An asparagine at the start of a short strand, just past a tyrosine-bearing loop, marks this site on a putative 3-methyladenine DNA glycosylase from Acidobacteriota. Aromatic side chains flank it, and several arginines lie nearby. The starting binder was a helical miniprotein of 73 residues. All structures and binding outcomes here were predicted by computation, and none was measured.

Target sequence: MPRSSLAQLAPLPRAFFNRDPRIVGRELLGKVLLRREGRAILAGRIVECEAYLGADDAAAHSAAGKTARNAVLFGPPGYAYVYFIYGNHFCLNVSCLPDGQAGGILFRALEPIAGVERMAANRQLEPSQLRLIASGPGRLAEALAVTRDRDNGKDMVSPKSDLRIVDDGFGAVEVRETPRIGITKSADLPLRYIVAGSPFVSGKRYL

Starting binder: QEDFDQVQLSDERKAGLKEYAEKHPDDPLVKKARKKAKSEEQFLKMLAKVLMDLFDGEYTEEENLERLEKFAR

The predicted pose of the binder on its target:
Amino acid sequence: MPRSSLAQLAPLPRAFFNRDPRIVGRELLGKVLLRREGRAILAGRIVECEAYLGADDAAAHSAAGKTARNAVLFGPPGYAYVYFIYGNHFCLNVSCLPDGQAGGILFRALEPIAGVERMAANRQLEPSQLRLIASGPGRLAEALAVTRDRDNGKDMVSPKSDLRIVDDGFGAVEVRETPRIGITKSADLPLRYIVAGSPFVSGKRYL
Amino acid sequence: QEDFDQVQLSDERKAGLKEYAEKHPDDPLVKKARKKAKSEEQFLKMLAKVLMDLFDGEYTEEENLERLEKFAR
């Protein structure tokens, strides 16, 4: 699929996200996370993400209930949930499950596929440093110019959204499940999904 | 040899990292970065890099502590 054709693809529909985060997370692998920035298209293939199950998942931001910060997760599915962690970097999630149930998917790594020069520039990298561009949740948010002010609460299903997830026909991928990275509660749950064999998966020790 | 001085920090990240360090003075990464840094700016750059690498799963806390310990400014 040519790069220019990615811009013409419709976003994944709301029904895609209105499902169990374990299903959504697996099916997001191989899809394309796309940012339109003016006339430029920045895009990465999703190679790693994590599911957060809401109330029954002690590691989820929503486990202790709804707050002003996490309110997006308690709304309708398919909305961007963006937070600032350690005071240092942004993380991009998408809400799952029906209104009032706070499931979500954290995007953890992308393989850069379009607008690589601009994505590298957003990271202050050379384009040849391909793995460093978006292999990590902080890295990918920076590469796609995602911030809380710009993107938190954005409807990723809307055809008007400059941040969307599309299916370019890449097809099925081999999924591996592992524990999630960097959590202590519910740490045994196999809710991290990666494309097996991808060199763009974050965290060398979690392969 | 780590080069923490290459880290570029926006005003938002500087402010956020200062707040994080104030709220978590006993965090081992905060303590080690503060001990090794020669300036507030270098401290924030060191902290920014190790916290992102921790969250990205590139290094464990112990590995990040070793990276900071081995830093020779």

The binder's first and third helices met the target around that asparagine, Asn88, and the tyrosine, Tyr86. Each design mutated the best binder so far, called the baseline.

## Design 1: Phe55 to Asp

Phe55, in the binder's third helix, lay against target Ile85, Tyr86, His89, Cys91 and Pro137, with a backbone hydrogen bond to Arg108. With Asp there, computed binding went up, and this became the baseline. Asp55 kept the contacts with Tyr86, His89 and Arg108 and added a hydrogen bond to His89. That bond, in positively charged surroundings, may have outweighed the lost hydrophobic contact.

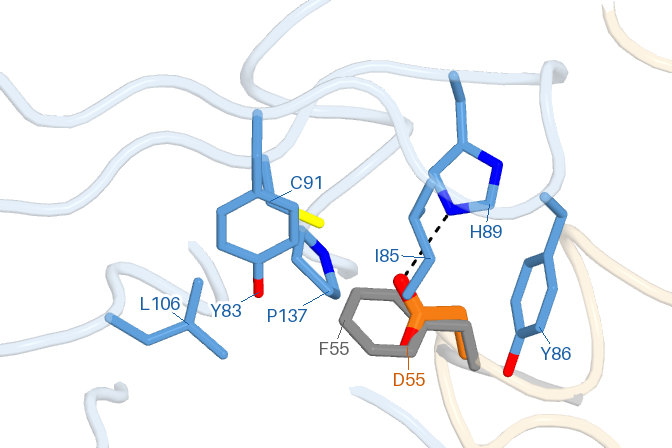
Phe55 to Asp, with the old side chain gray, the new one orange, and target residues including Tyr86, His89 and Cys91 blue. Dashes in these pictures mark polar contacts in a single prediction; the text counts only contacts that most of the models share.

## Design 2: Ala48 to Lys

The backbone of Ala48, also in the third helix, hydrogen-bonded to target Asn88. The Lys design scored far below the baseline. Lys48 only grazed Asn88, while binder Arg13 lost a hydrogen bond to that residue and binder Glu12 left target Phe84. The long side chain probably disturbed the seating of both helices.

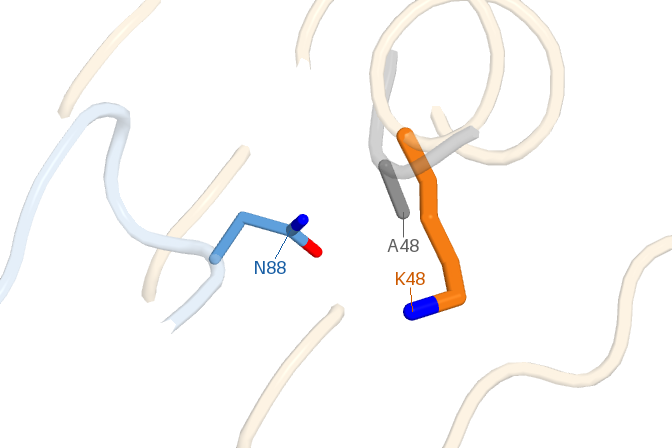
Ala48 to Lys beside target Asn88.

## Design 3: Tyr20 to Gln, Gly57 to Thr

Tyr20 in the first helix rested on target Tyr86, and the loop residue Gly57 brushed target Arg108, Ile181, Gly203 and Lys204. The pair ranked far lower, and the binder could not be placed reliably. Lost aromatic packing or a crowded turn could each have been responsible.

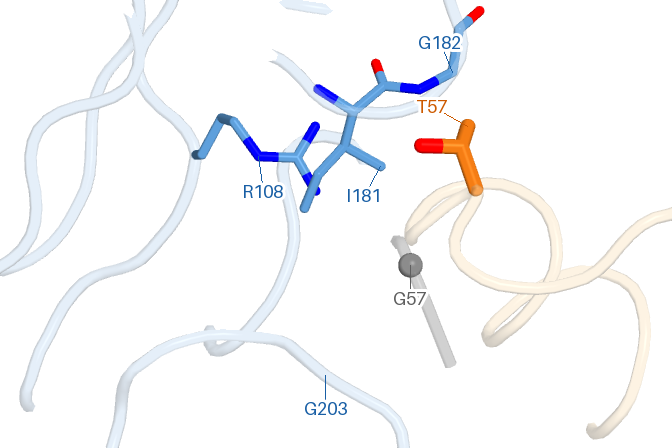
Gly57 to Thr near target Arg108, Ile181 and Gly203.

## Design 4: Ala48 to Asn, Leu51 to Ala, Glu58 to Asp

In the third helix, Ala48 bonded to target Asn88 and Leu51 leaned on target Tyr86, while Glu58 in the following loop formed a salt bridge with target Arg139. This design came out far behind in the prediction. It gave no dependable structure, so contacts could not show which mutation mattered.

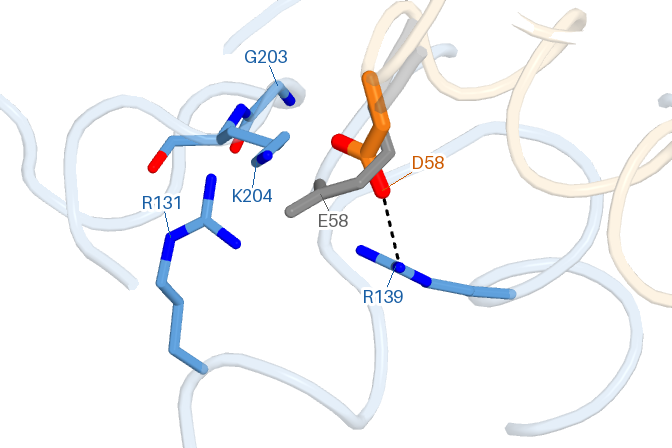
Glu58 to Asp near target Arg131, Arg139 and Lys204.

## Design 5: Val7 to Ile, Glu12 to Arg

Val7, in the opening loop, had no lasting target contact, and Glu12 in the first helix lay on target Phe84. The design was predicted to bind better, and both mutations were carried forward. Arg12 reached target Phe90 as well as Phe84, and Ile7 skimmed target Gln124. Binder Gln8 gained a backbone hydrogen bond to Gln124, and binder Arg13 and Asp53 formed salt bridges with target Glu142 and Arg139, respectively. Arginine's flat, cationic end suits aromatic rings, which is a plausible explanation, though neither mutation was tested alone.

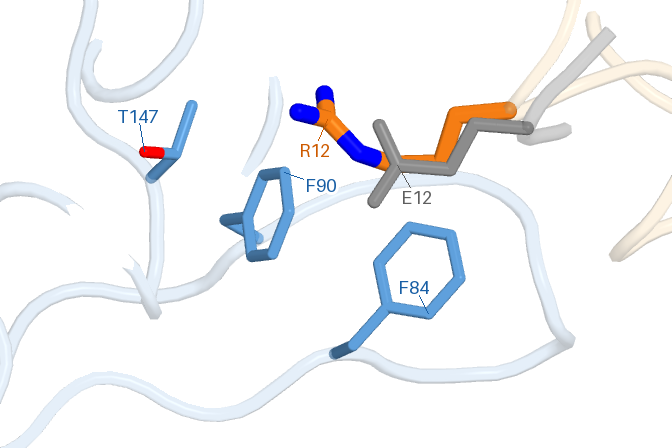
Glu12 to Arg with target Phe84, Phe90 and Thr147.

## Design 6: Asp56 to Asn, Glu58 to Leu

Asp56, ending the third helix, touched target Gly136 and Pro137, hydrogen-bonded to Gly138, Arg108 and Ser202, and paired with Arg139. Binder Glu58 formed salt bridges with target Arg131 and Arg139. Computed binding went down. Asn56 kept its backbone bonds to Arg108 and Ser202 and bonded to the Gly136 backbone, while Leu58 lay against target Gly203, Lys204 and Leu207. Both positions lost their salt bridges, as did binder Asp53, suggesting that this basic patch needed an acidic partner.

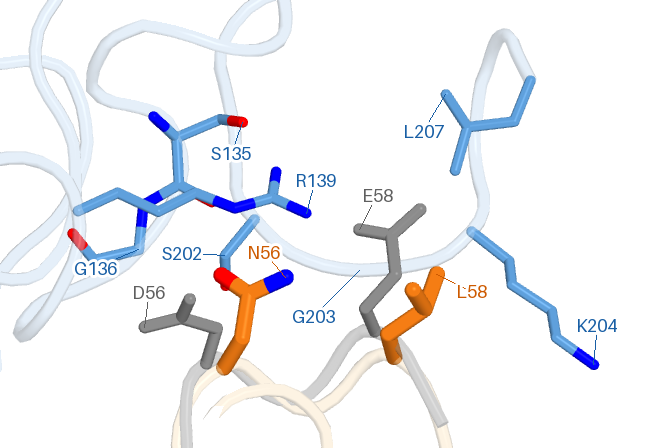
Asp56 to Asn and Glu58 to Leu among target Gly136, Arg139, Ser202 and Lys204.

## Design 7: Gln6 to Asp, Glu58 to Ser, Ala72 to Asp

Of these loop residues, Gln6 grazed target Gln124, Glu58 paired with target Arg131 and Arg139, and Ala72 made no consistent contact. The design scored above the baseline and replaced it. Neither new aspartate held a target contact, and Ser58 made only glancing ones. However, binder Asp56 gained a backbone hydrogen bond with target Gly203, binder Leu17 settled on target Gly87, and binder Met52 took over from Asp56 in packing against Arg139. The smaller serine may have let its neighbours sit closer, but its share of the gain was not isolated.

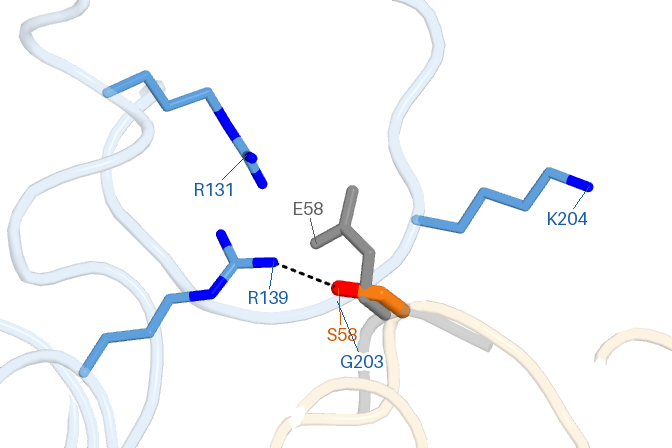
Glu58 to Ser near target Arg131, Arg139, Gly203 and Lys204.

## Design 8: Arg13 to Lys, Leu17 to Phe, Ser58 to Thr

From the first helix, Arg13 hydrogen-bonded to the side chain and backbone of target Asn88 and paired with Glu142. Binder Leu17 fitted against target Gly87 and Asn88, sharing a backbone bond with Gly87, and binder Ser58 brushed target Arg139, Gly203 and Lys204. The design was predicted to bind far worse, with no trustworthy placement. Lysine keeps the charge but cannot reproduce arginine's hydrogen bonding, and phenylalanine may have been too bulky.

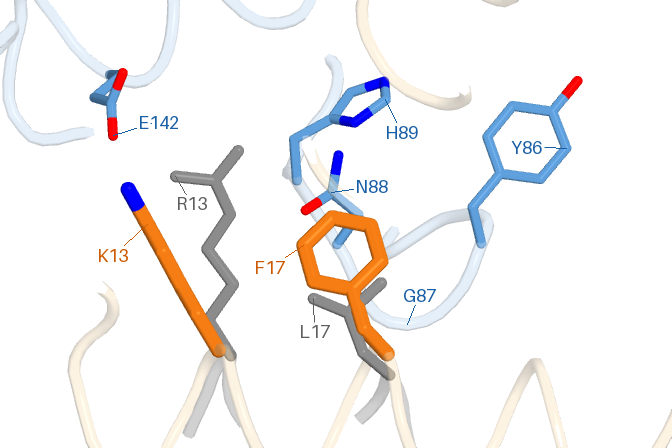
Arg13 to Lys and Leu17 to Phe, overlaid on the baseline pose, with target Gly87, Asn88 and Glu142.

## Design 9: Arg13 to Gln, Leu51 to Met, Asp53 to Leu

Arg13 held target Asn88 and Glu142, Leu51 touched target Tyr86, and Asp53 in the third helix paired with target Arg139. Computed binding went down sharply, and the binder's position became uncertain. Removing a charged partner from each helix was a likely cause, though the mutations could not be separated.

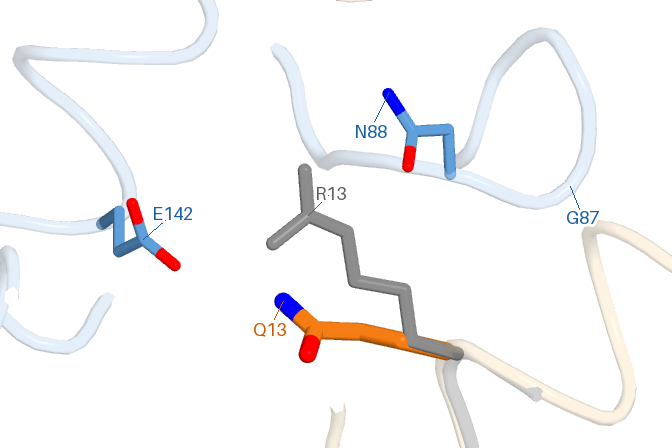
Arg13 to Gln, overlaid on the baseline pose, with target Gly87, Asn88 and Glu142.

## Design 10: Leu17 to Asp

Leu17 covered target Gly87 and Asn88. This mutation alone ranked far lower and yielded no reliable complex. A carboxylate was probably costly to bury where a nonpolar side chain had been.

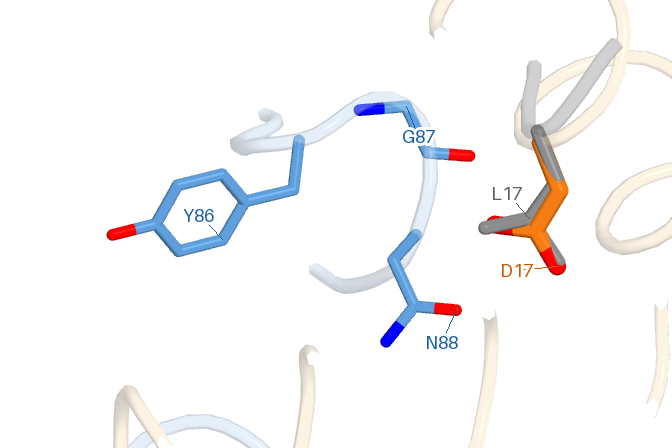
Leu17 to Asp beside target Tyr86, Gly87 and Asn88.

## Design 11: Gln8 to Met, Ala48 to Phe

Gln8 in the opening loop and Ala48 made backbone hydrogen bonds to target Gln124 and Asn88, respectively. The prediction put this design far behind. Both bonds gave way to faint contact, binder Arg12 left target Phe84 and Phe90, and binder Arg13 lost a hydrogen bond to Asn88. The resemblance to Design 2 pointed to bulk at position 48.

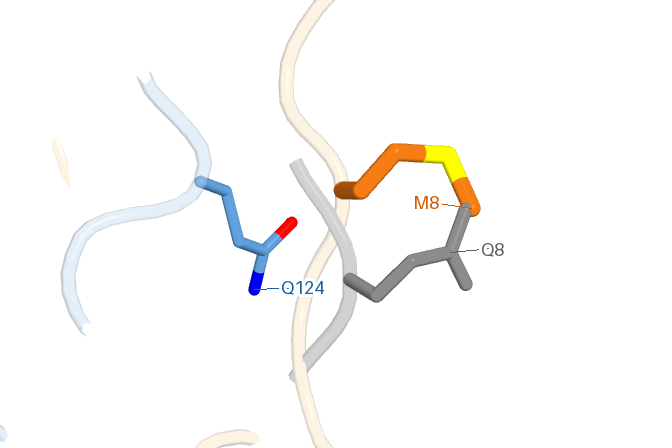
Gln8 to Met beside target Gln124.

## Design 12: Met52 to Tyr

Met52, in the third helix, nestled against target His89, Gly138 and Arg139. Tyrosine scored far below it. The ring kept those contacts and added hydrogen bonds to target Glu142 and the Gly138 backbone, while binder Asp56 lost its packing against target Gly136. These contacts did not explain so large a drop, although a rigid ring may fit less easily than flexible methionine.

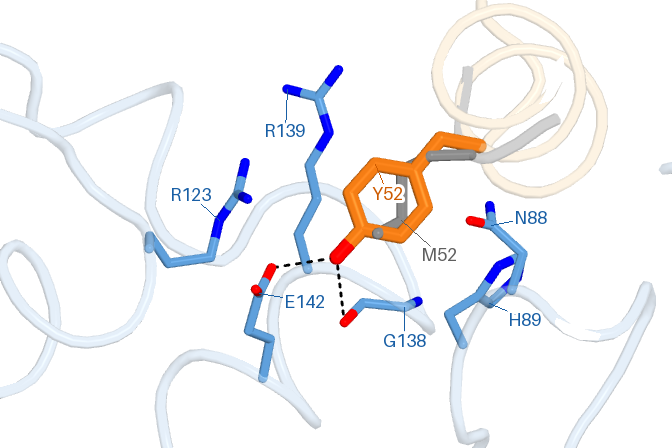
Met52 to Tyr among target His89, Gly138, Arg139 and Glu142.

## Design 13: Leu17 to Ala

This mutation shortened the leucine lying over target Gly87 and Asn88. Predicted binding was far worse, and no clear arrangement emerged. Since alanine adds no charge and favors helices, the loss of leucine's packing was the likeliest reason.

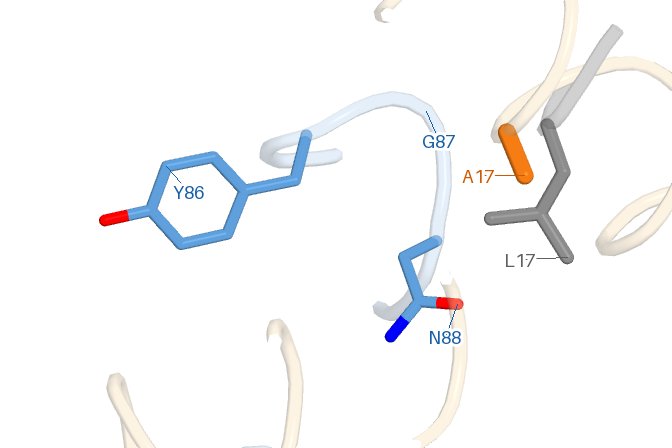
Leu17 to Ala beside target Tyr86, Gly87 and Asn88.

## Design 14: Arg12 to Glu, Ala48 to Gly, Asp55 to Glu

Arg12 lay on target Phe84 and Phe90, Ala48 bonded to target Asn88, and Asp55 engaged target Tyr86, His89 and Arg108. Together the mutations ranked far lower. Glu12 and Gly48 kept their predecessors' contacts. Glu55 still met His89 and Arg108 and reached target Cys91, but lost Tyr86 and the His89 hydrogen bond, and binder Leu17 stopped packing against target Gly87. An overlong acid, a looser helix and a negative charge facing aromatic rings may all have contributed.

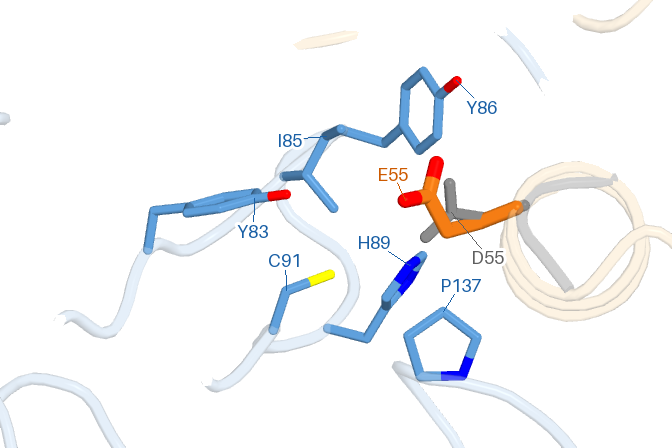
Asp55 to Glu among target Tyr86, His89 and Cys91.

## Design 15: Arg13 to Thr

Arg13 linked target Asn88 and Glu142. With threonine, the design came out far behind in the prediction and had no well-defined pose. The short side chain presumably could not span those partners, which supported a role for the lost arginine in Designs 8 and 9.

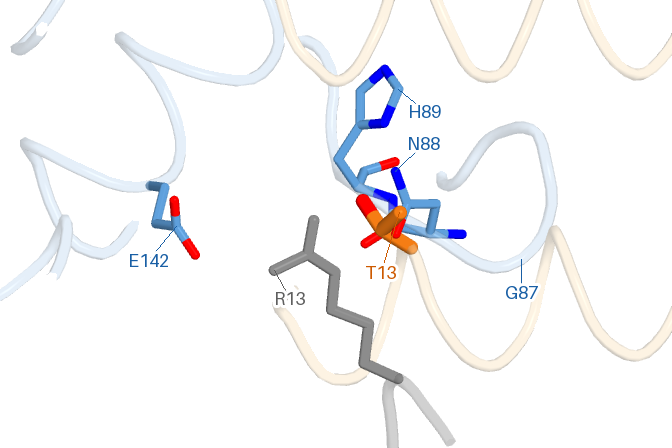
Arg13 to Thr, overlaid on the baseline pose, with target Asn88, His89 and Glu142.

## Design 16: Ala48 to Gly

This mutation removed the methyl group of Ala48, whose backbone bonded to target Asn88. The design scored below the baseline. The bond survived, but binder Arg13 lost its salt bridge with target Glu142. Glycine may have loosened the helix, and the larger drop in Design 14 suggested that the other mutations there carried a further cost.

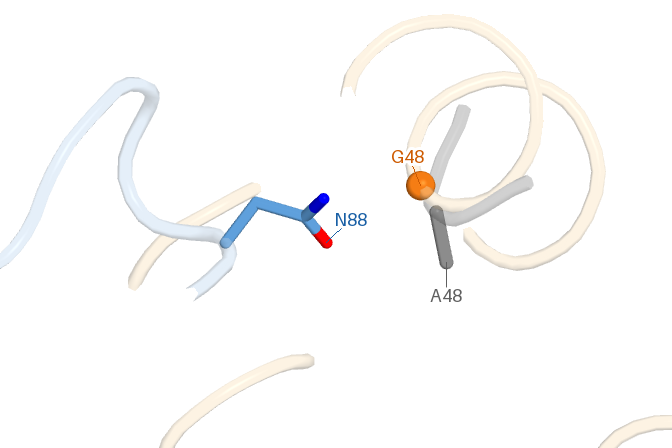
Ala48 to Gly beside target Asn88.

## Design 17: Asp55 to Phe

Asp55 touched target Tyr86 and hydrogen-bonded to His89 and, through its backbone, Arg108. With the original phenylalanine restored, computed binding went down. The ring regained target Ile85, Cys91 and Pro137 but gave up the His89 hydrogen bond, and among nearby shifts, binder Asp56 lost its bond to target Gly203. As in Design 1, the polar fit seemed to matter more than broader packing.

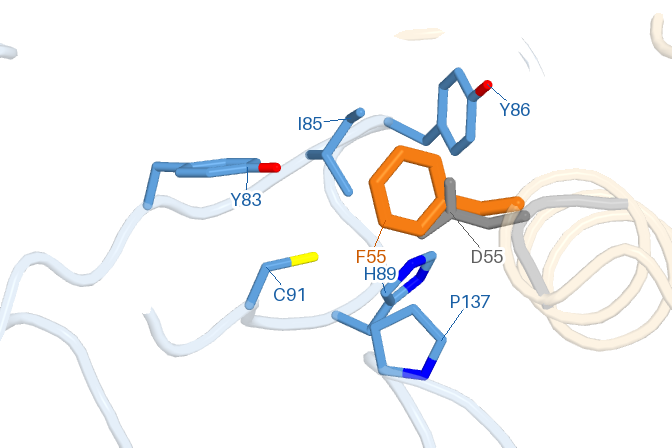
Asp55 to Phe among target Ile85, Tyr86, His89, Cys91 and Pro137.

## What the predictions favored

Design 7 was the best overall, ranking far higher than the start with a confidently modelled interface. It carried Gln6 to Asp, Val7 to Ile, Glu12 to Arg, Phe55 to Asp, Glu58 to Ser and Ala72 to Asp.

Final binder: QEDFDDIQLSDRRKAGLKEYAEKHPDDPLVKKARKKAKSEEQFLKMLAKVLMDLDDGSYTEEENLERLEKFDR

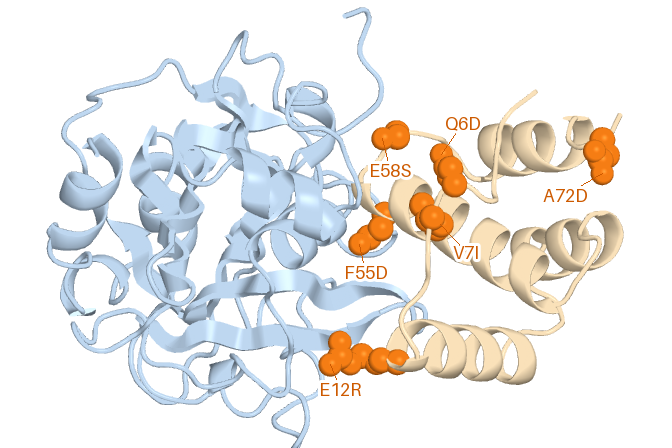
The final complex, with the target pale blue, the binder pale orange, and side chains that differ from the start as orange spheres.

The predictions favored a binder that closely surrounded target Asn88, using arginine at position 13 to bridge it to Glu142, leucine at 17 for packing, and a small, helix-forming alanine at 48. Facing target His89, they preferred a short acid at 55 and a flexible methionine at 52. Less certainly, because the evidence came from combined mutations, they favored arginine at 12 against target Phe84 and Phe90, tyrosine at 20 and leucine at 51 against target Tyr86, and acids at 53 and 56 beside target Arg139. Position 58 could do without its charge. The changes to avoid, by these predictions, were replacing binder Arg13, shrinking or charging position 17, putting bulk or glycine at 48, and placing an aromatic ring at 52 or 55, even where it added contacts.